# A helical minibinder against a RelE/ParE family toxin

A tyrosine set among leucines marked the site on this target, a type II toxin-antitoxin system RelE/ParE family toxin from Flavobacteriaceae. The starting design, a 94-residue minibinder, laid its third helix across that tyrosine and its fourth against a neighboring charged loop. All structures and outcomes here came from computation, with no affinity measured.

Target sequence: MVYAIKLILDAHKDFKSAQNWYASISEELGNRFRQSVQEKVNLIAQNPYQFQKRHKELRMALVKRFPYAIYFITGTDQKRIVILAILHTKRNPKIPTSR

Starting binder: MNKKQRKDAKRMLELVERIQELVNEGDEANYEEIGELISELKENAQDQSSNIQGYVFLVNLAFQGFVELEDQKVLKSLKEALEETKEEIEKELA

Structure prediction before any mutation:
């Protein structure tokens, strides 16, 4: 089953900002970042539940070889996935442990 | 906490309570106002603990997810994140 993926505007801005930063180092590095993000988004679209909930309904997937996490949520309709953020794991707030 | 951090934390409690009221009304007409209040909540959180900042981050993500999905489990997650944020602020003010 393949879910419909939507990146909200803030998530799109996150991706562009990160890709531009890596591309300023080298075009190859920017391309590798984009490819790693795209690969993870494809895995999320194929089976979002393989990624563990981080807090309540919020899930997180780590971008391979880059210190970035993709935060996303699925609807109970089991057809839609919303990507909410793509953020550097060290420069952004950490989610508190659930009680 | 210093005096500024306490002032900001008290403002955050006011913001969280107002957001809770608007969320509980269940009216899409409130989404823009809720978004503005969450933005102010994030601004006031900048001088707060990492735990408070993390809960505010969760509130923002849960709200954005709810707006996009209008899903009852996501709404429940948003309400819980708001309460957790309030509880953490109250704990750190004590």
């Amino acid at each position: 089953m393949v879910y419909a993926i939507k990146l909200i505007l803030d998530a799109h801005k996150d991706f562009k900002s990160a890709q531009n930063w890596y591309a300023s180092i080298s075009e190859e590095l920017g391309n590798r970042f984009r490819q790693s993000v795209q690969e993870k988004v494809n895995l999320i679209a194929q089976n979002p539940y393989q990624f563990q909930k981080r807090h309540k309904e919020l899930r997180m997937a780590l971008v391979k070889r880059f210190p970035y996490a993709i935060y996303f949520i699925t609807g109970t309709d089991q057809k839609r996935i919303v990507i909410l953020a793509i953020l550097h794991t060290k420069r952004n707030p950490k989610i508190p442990t659930s009680r | 906490m210093n005096k500024k951090q306490r002032k900001d934390a008290k403002r955050m409690l006011e913001l969280v309570e107002r957001i809770q009221e608007l969320v509980n009304e269940g009216d899409e007409a409130n989404y823009e106002e809720i978004g503005e209040l969450i933005s102010e909540l994030k601004e006031n959180a900048q001088d707060q603990s990492s735990n408070i900042q993390g809960y505010v981050f969760l509130v923002n993500l849960a709200f954005q997810g709810f707006v996009e999905l209008e899903d009852q489990k996501v709404l429940k997650s948003l309400k819980e994140a708001l309460e957790e944020t309030k509880e953490e602020i109250e704990k750190e003010l004590a």

At each step, a script introduced mutations into the template, meaning the best design so far, and the variant was compared with that template.

## Helix 3 and the turn into helix 4

Step 1 combined Q53W, G65M and K73H, giving a much poorer predicted binder with no reliable bound structure. In the template, binder Q53 had grazed target P93, G65 had sat beside target I73 and L84, and K73 had rested against target E57 and T76. Methionine may have crowded the space over the strands, but its effect could not be separated from the others.

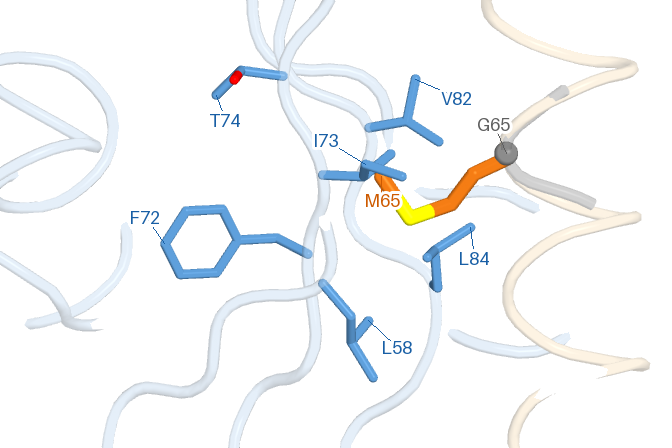
G65M overlaid on the template's pose near target I73, V82 and L84, with the old side chain gray, the new one orange and target residues blue. Dashes in these pictures mark polar contacts in a single prediction; the text follows the consensus of the predictions, so the two can differ.

Step 2, Q53R alone, was predicted to strengthen binding, and the variant became the template. Like the glutamine before it, this helix 3 arginine only brushed target P93, so the contacts did not explain the gain.

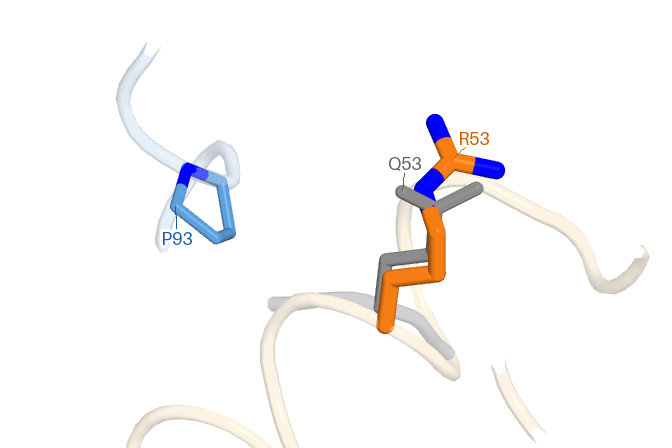
Q53R beside target P93.

In step 3, L58Q, L69A and E84D together were predicted to be very damaging, and the binder could not be placed with confidence. Binder L58 had lain against target H55 and I95, while L69 had covered target G75, R80 and V82. On helix 4, E84 had hydrogen-bonded to target H55 and formed a salt bridge with K56. Lost hydrophobic surface and shorter acidic reach were both plausible causes.

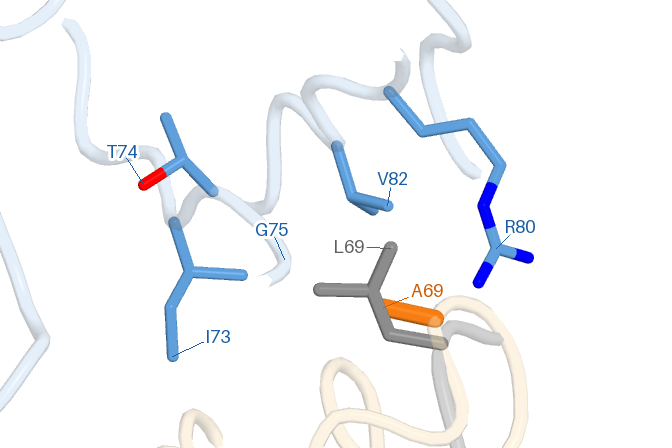
L69A overlaid on the template's pose, with target I73, G75, R80 and V82.

Step 4 introduced D71N, K73N and E84Y, and was predicted to weaken binding greatly. No dependable pose emerged. Binder D71, in the loop between helices 3 and 4, had hydrogen-bonded to target T76, including its backbone, and a neutral asparagine may have been a weaker acceptor there. The variant also gave up the charges of binder K73, near target E57, and binder E84, paired with target K56.

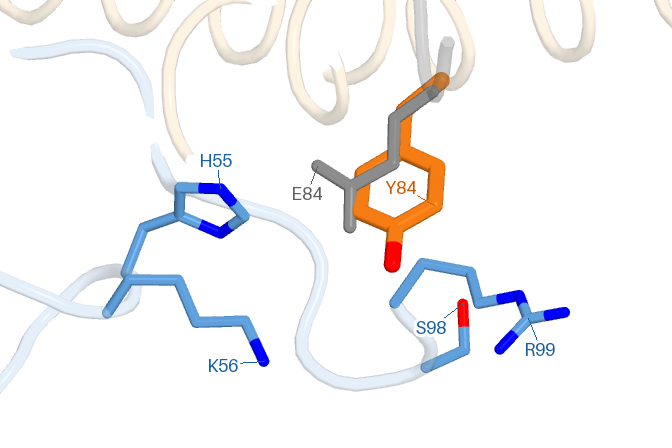
E84Y near target H55, K56, S98 and R99.

## The strand face and the H55–K56 loop

Step 5 made the single mutation E68L, which yielded a far poorer predicted binder and an uncertain pose. Near the end of helix 3, binder E68 had lain along target K6, I8 and V82 and formed a salt bridge with K6. Leucine could offer a surface to the hydrophobic pair but no partner for the lysine, suggesting that the charge mattered.

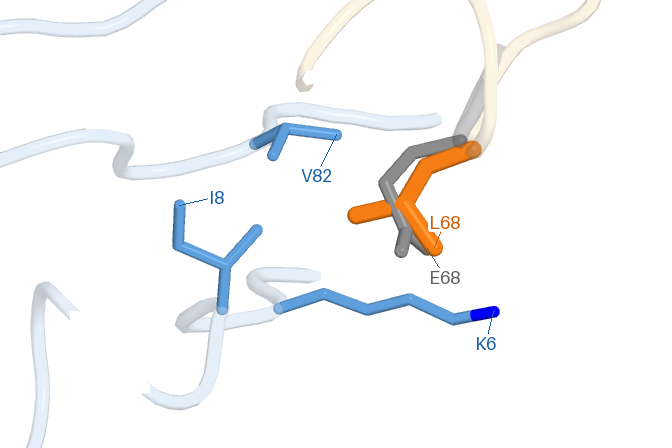
E68L among target K6, I8 and V82.

N51V, Q64D and E68I, in step 6, were predicted to weaken binding substantially. Binder I68 kept the glutamate's neighbors and its backbone hydrogen bond to target R80, but lost the salt bridge with K6. Binder D64 still touched target I8 while bringing a negative charge close to target D10, and V51 lost the asparagine's faint contact with target P96. The missing ion pair echoed step 5, and repulsion may have added to the cost.

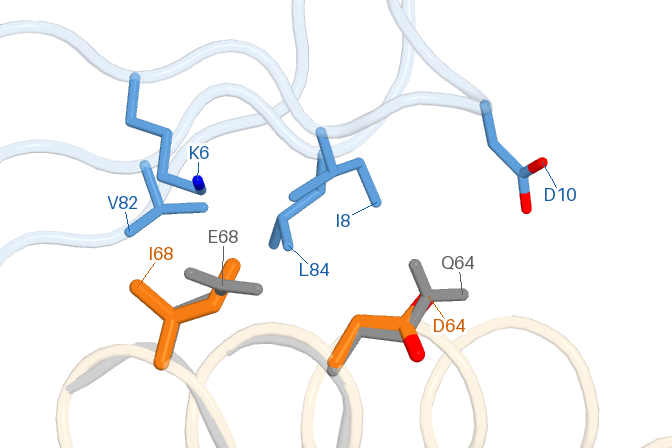
E68I and Q64D facing target K6, I8, D10 and V82.

Step 7 applied E84D by itself and produced a poorer predicted binder. The binder's aspartate only skimmed target H55, losing both the hydrogen bond to it and the salt bridge with target K56. With the charge unchanged, the likely problem was a side chain one methylene too short to reach the loop.

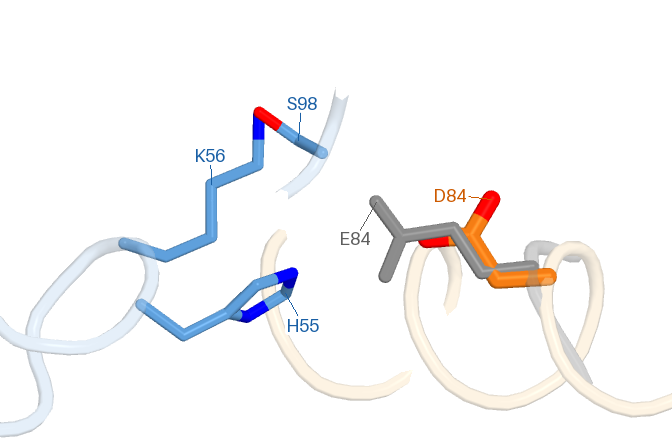
E84D beside target H55 and K56.

In step 8, G65A was predicted to be severely damaging. The binder's new methyl group pressed against target I73 and L84, which glycine had scarcely contacted. More contact was therefore no benefit. Helix 3 probably passed so close to the strands that any side chain got in the way, a reading that also fitted the methionine in step 1.

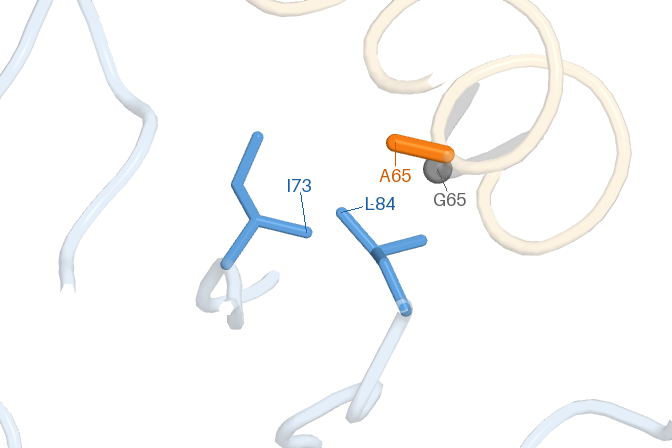
G65A against target I73 and L84.

E68D, the only mutation in step 9, was predicted to weaken binding sharply, leaving no trustworthy model of the complex. Aspartate preserved the charge that had paired the binder with target K6, but shortened the chain lying along target I8 and V82. Taken with the leucine and isoleucine variants, this suggested that the position needed both the charge and the length of glutamate.

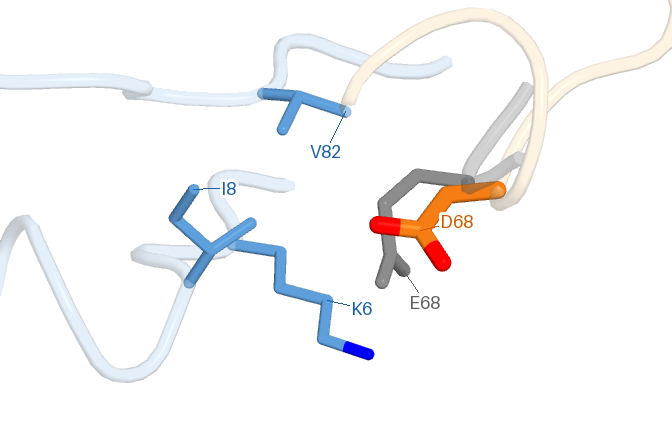
E68D overlaid on the template's pose, with target K6, I8 and V82.

## The Y71 patch and its flanking loops

Step 10 brought together F57M, L58V and S77T. The result was a better predicted binder, and all three were carried into the new template. Binder M57 kept the phenylalanine's contacts with target Y71, L87 and P93 and also reached I95. Binder V58 stayed against target H55 and I95, and T77 against target K56. Elsewhere, binder R53 settled onto target P93, and binder K73 gained a salt bridge with target E57. Flexible methionine may have fitted the hydrophobic patch more closely, although no variant isolated its contribution.

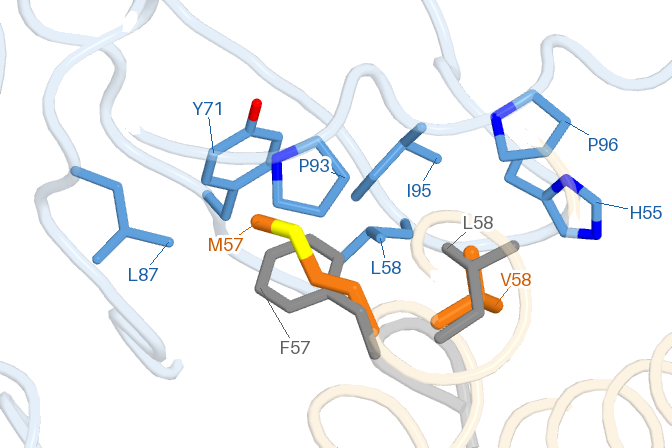
F57M and L58V among target H55, Y71, L87, P93 and I95.

Step 11, K73Y, was predicted to weaken binding. At the start of binder helix 4, tyrosine still rested on target E57 and T76 but could not form the salt bridge with E57. It also removed a like-charge pairing with target K53, so the lysine's attraction to E57 seemed to have outweighed that repulsion.

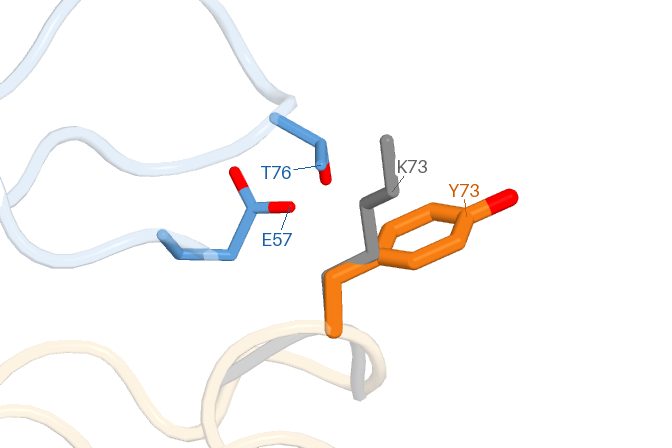
K73Y next to target E57 and T76.

M57V, L69M and D71Y made the step 12 variant a much poorer predicted binder. Binder V57 touched target P93 and I95 but fell short of Y71 and L87. Binder M69 lost target G75 and the backbone hydrogen bond to R80, while tyrosine at binder position 71 lost the hydrogen bonds to target T76. The binder's K73 also parted from its salt bridge with target E57. The interface had thinned at both ends of helix 3, so no single cause stood out.

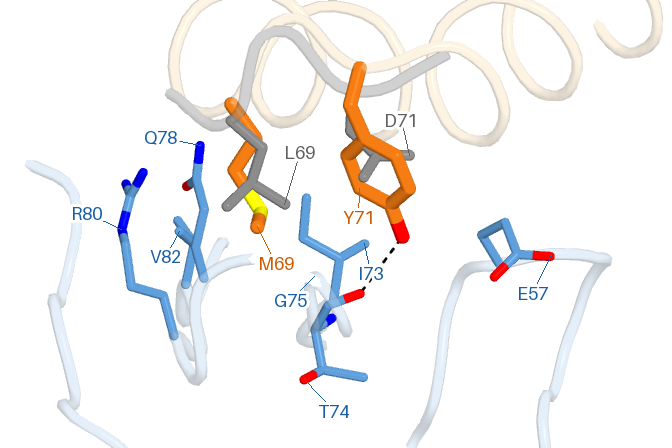
L69M and D71Y near target I73, T74, G75, R80 and V82.

Step 13 combined Y55K, M57I and K73Q, which were predicted to be damaging. Binder K55 retained target P96 but lost the tyrosine's contact with target H55. Binder I57, branched like valine, missed target Y71 and L87, and Q73 gave up the salt bridge with target E57. The last two losses resembled those of earlier steps, and any of these changes could have contributed.

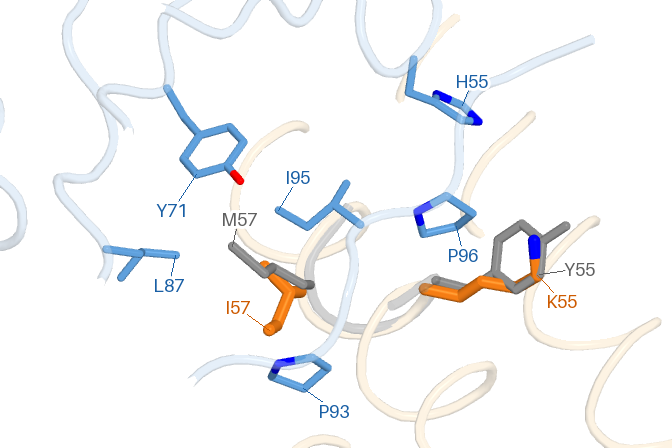
M57I and Y55K with target H55, Y71, L87, I95 and P96.

With Y55Q, V58N and D71V, step 14 was predicted to weaken binding drastically, and the binder's position could not be resolved. Polar amides replaced the binder side chains that had covered target H55, I95 and P96. In the binder's loop, valine removed the carboxylate that had accepted hydrogen bonds from target T76. Both regions had probably become chemically mismatched.

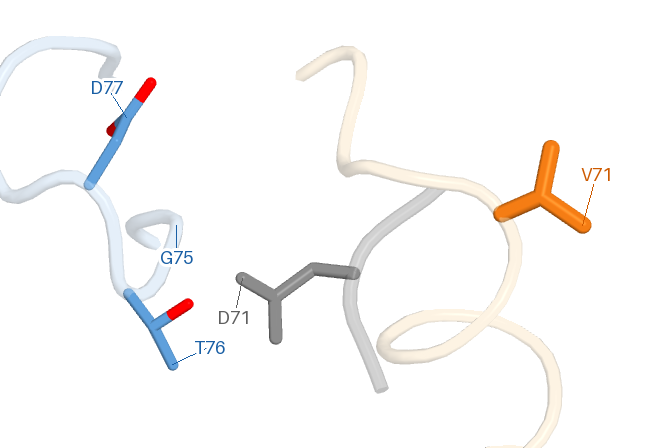
D71V overlaid on the template's pose beside target G75, T76 and D77.

Step 15 paired M57Q with E80V and E84Q, giving a far poorer predicted binder. Binder Q57 lost target Y71 and L87 despite being about as long as methionine, which suggested that the patch needed nonpolar character as well as reach. Binder V80 touched target K56 without the glutamate's salt bridge, whereas Q84 kept the hydrogen bond to target H55. The salt bridge from binder K73 to target E57 also disappeared.

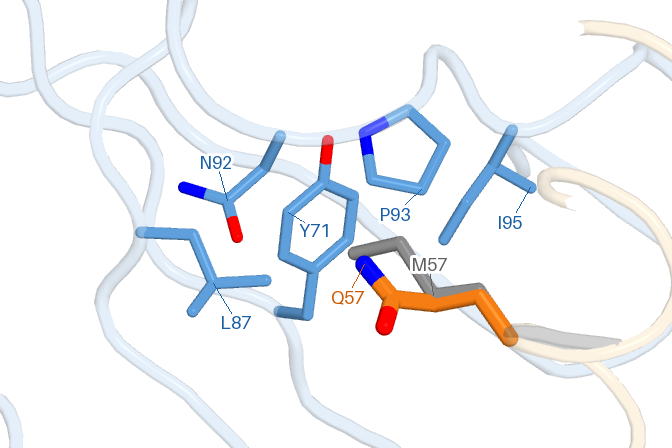
M57Q near target Y71, L87, P93 and I95.

## The rim of the interface

In step 16, Q46K was predicted to be tolerated, with essentially no change, and the template was kept. Neither glutamine nor lysine at this position on binder helix 2 made lasting contact with the target, which probably explained the indifference.

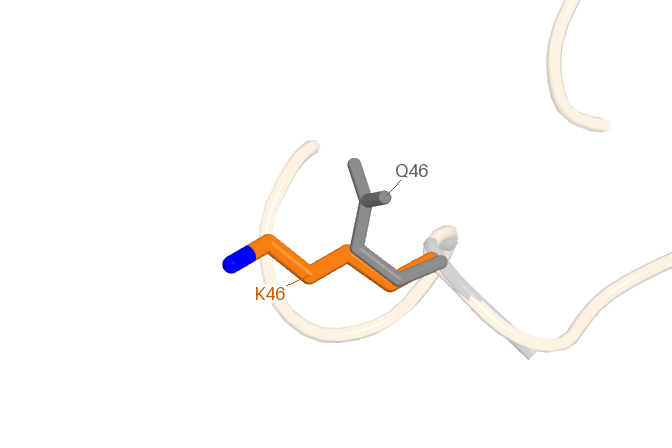
Q46K, with no target residue close enough to be drawn.

Q64H, in step 17, left predicted binding about the same and was not carried forward. Binder H64 leaned on target I8 as glutamine had, and binder E68 regained a backbone hydrogen bond to target R80 without evident benefit. Unlike the aspartate of step 6, histidine placed no negative charge near target D10.

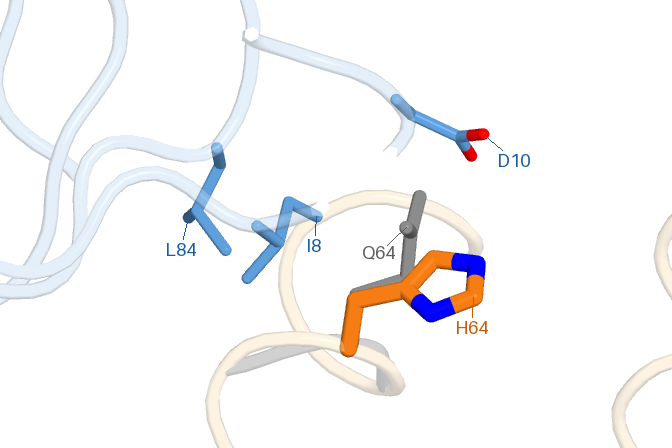
Q64H beside target I8, D10 and L84.

Step 18 introduced R53S, T77Q and E80F, and was predicted to be highly damaging, with no credible bound arrangement. Serine undid the arginine that had helped in step 2 and had since lain against target P93. The other mutations put larger side chains near target K56 and removed its salt bridge with binder E80. Crowding and lost charge were both possible explanations.

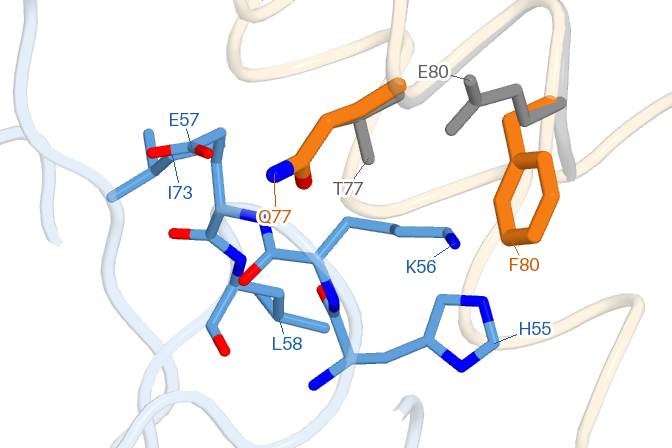
T77Q and E80F overlaid on the template's pose near target H55, K56 and E57.

## The resulting complex

The best design was the template from step 10, carrying Q53R, F57M, L58V and S77T. It was a far better predicted binder than the starting design, and its interface was modelled with confidence.

Final binder: MNKKQRKDAKRMLELVERIQELVNEGDEANYEEIGELISELKENAQDQSSNIRGYVMVVNLAFQGFVELEDQKVLKTLKEALEETKEEIEKELA

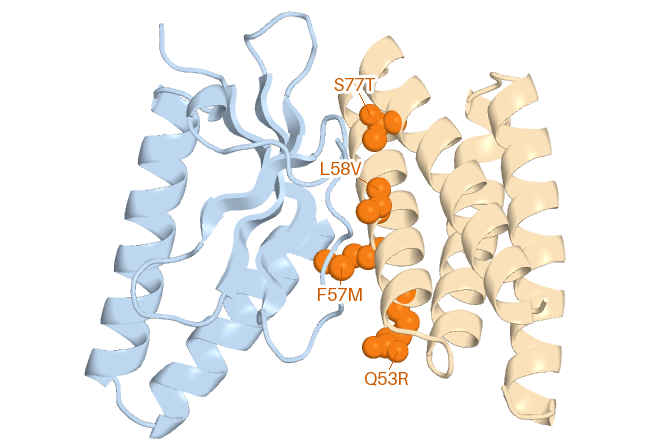
The whole final complex, with the target pale blue, the binder pale orange and side chains that differ from the start as orange spheres.

## What this target wants from a binder

The predictions favored a helix lying close against the target's strands, with glycine at binder position 65 and a full-length glutamate at 68 to meet target K6. They also favored a long nonpolar side chain at 57, reaching target Y71 and L87, though that evidence came only from combined mutations. Binder Y55, V58, L61, L69 and V74 completed the hydrophobic face, with L61 and V74 never varied.

Around that face, the preferred binder residues were lysine at 73 for target E57, glutamate at 84 for target H55, and arginine at 53 for reasons that remained unclear. Less directly, the results supported binder D71 for target T76 and binder E80 for target K56. Binder position 46 accepted lysine, and 64 accepted histidine.

The changes to avoid, on these predictions, were adding even a methyl group at binder position 65, shortening the glutamate at 68 or 84, and removing the charge at 68 or 73. Branched or polar residues at 57, and an acid near target D10, appeared only in poorer predicted binders, though always alongside other mutations.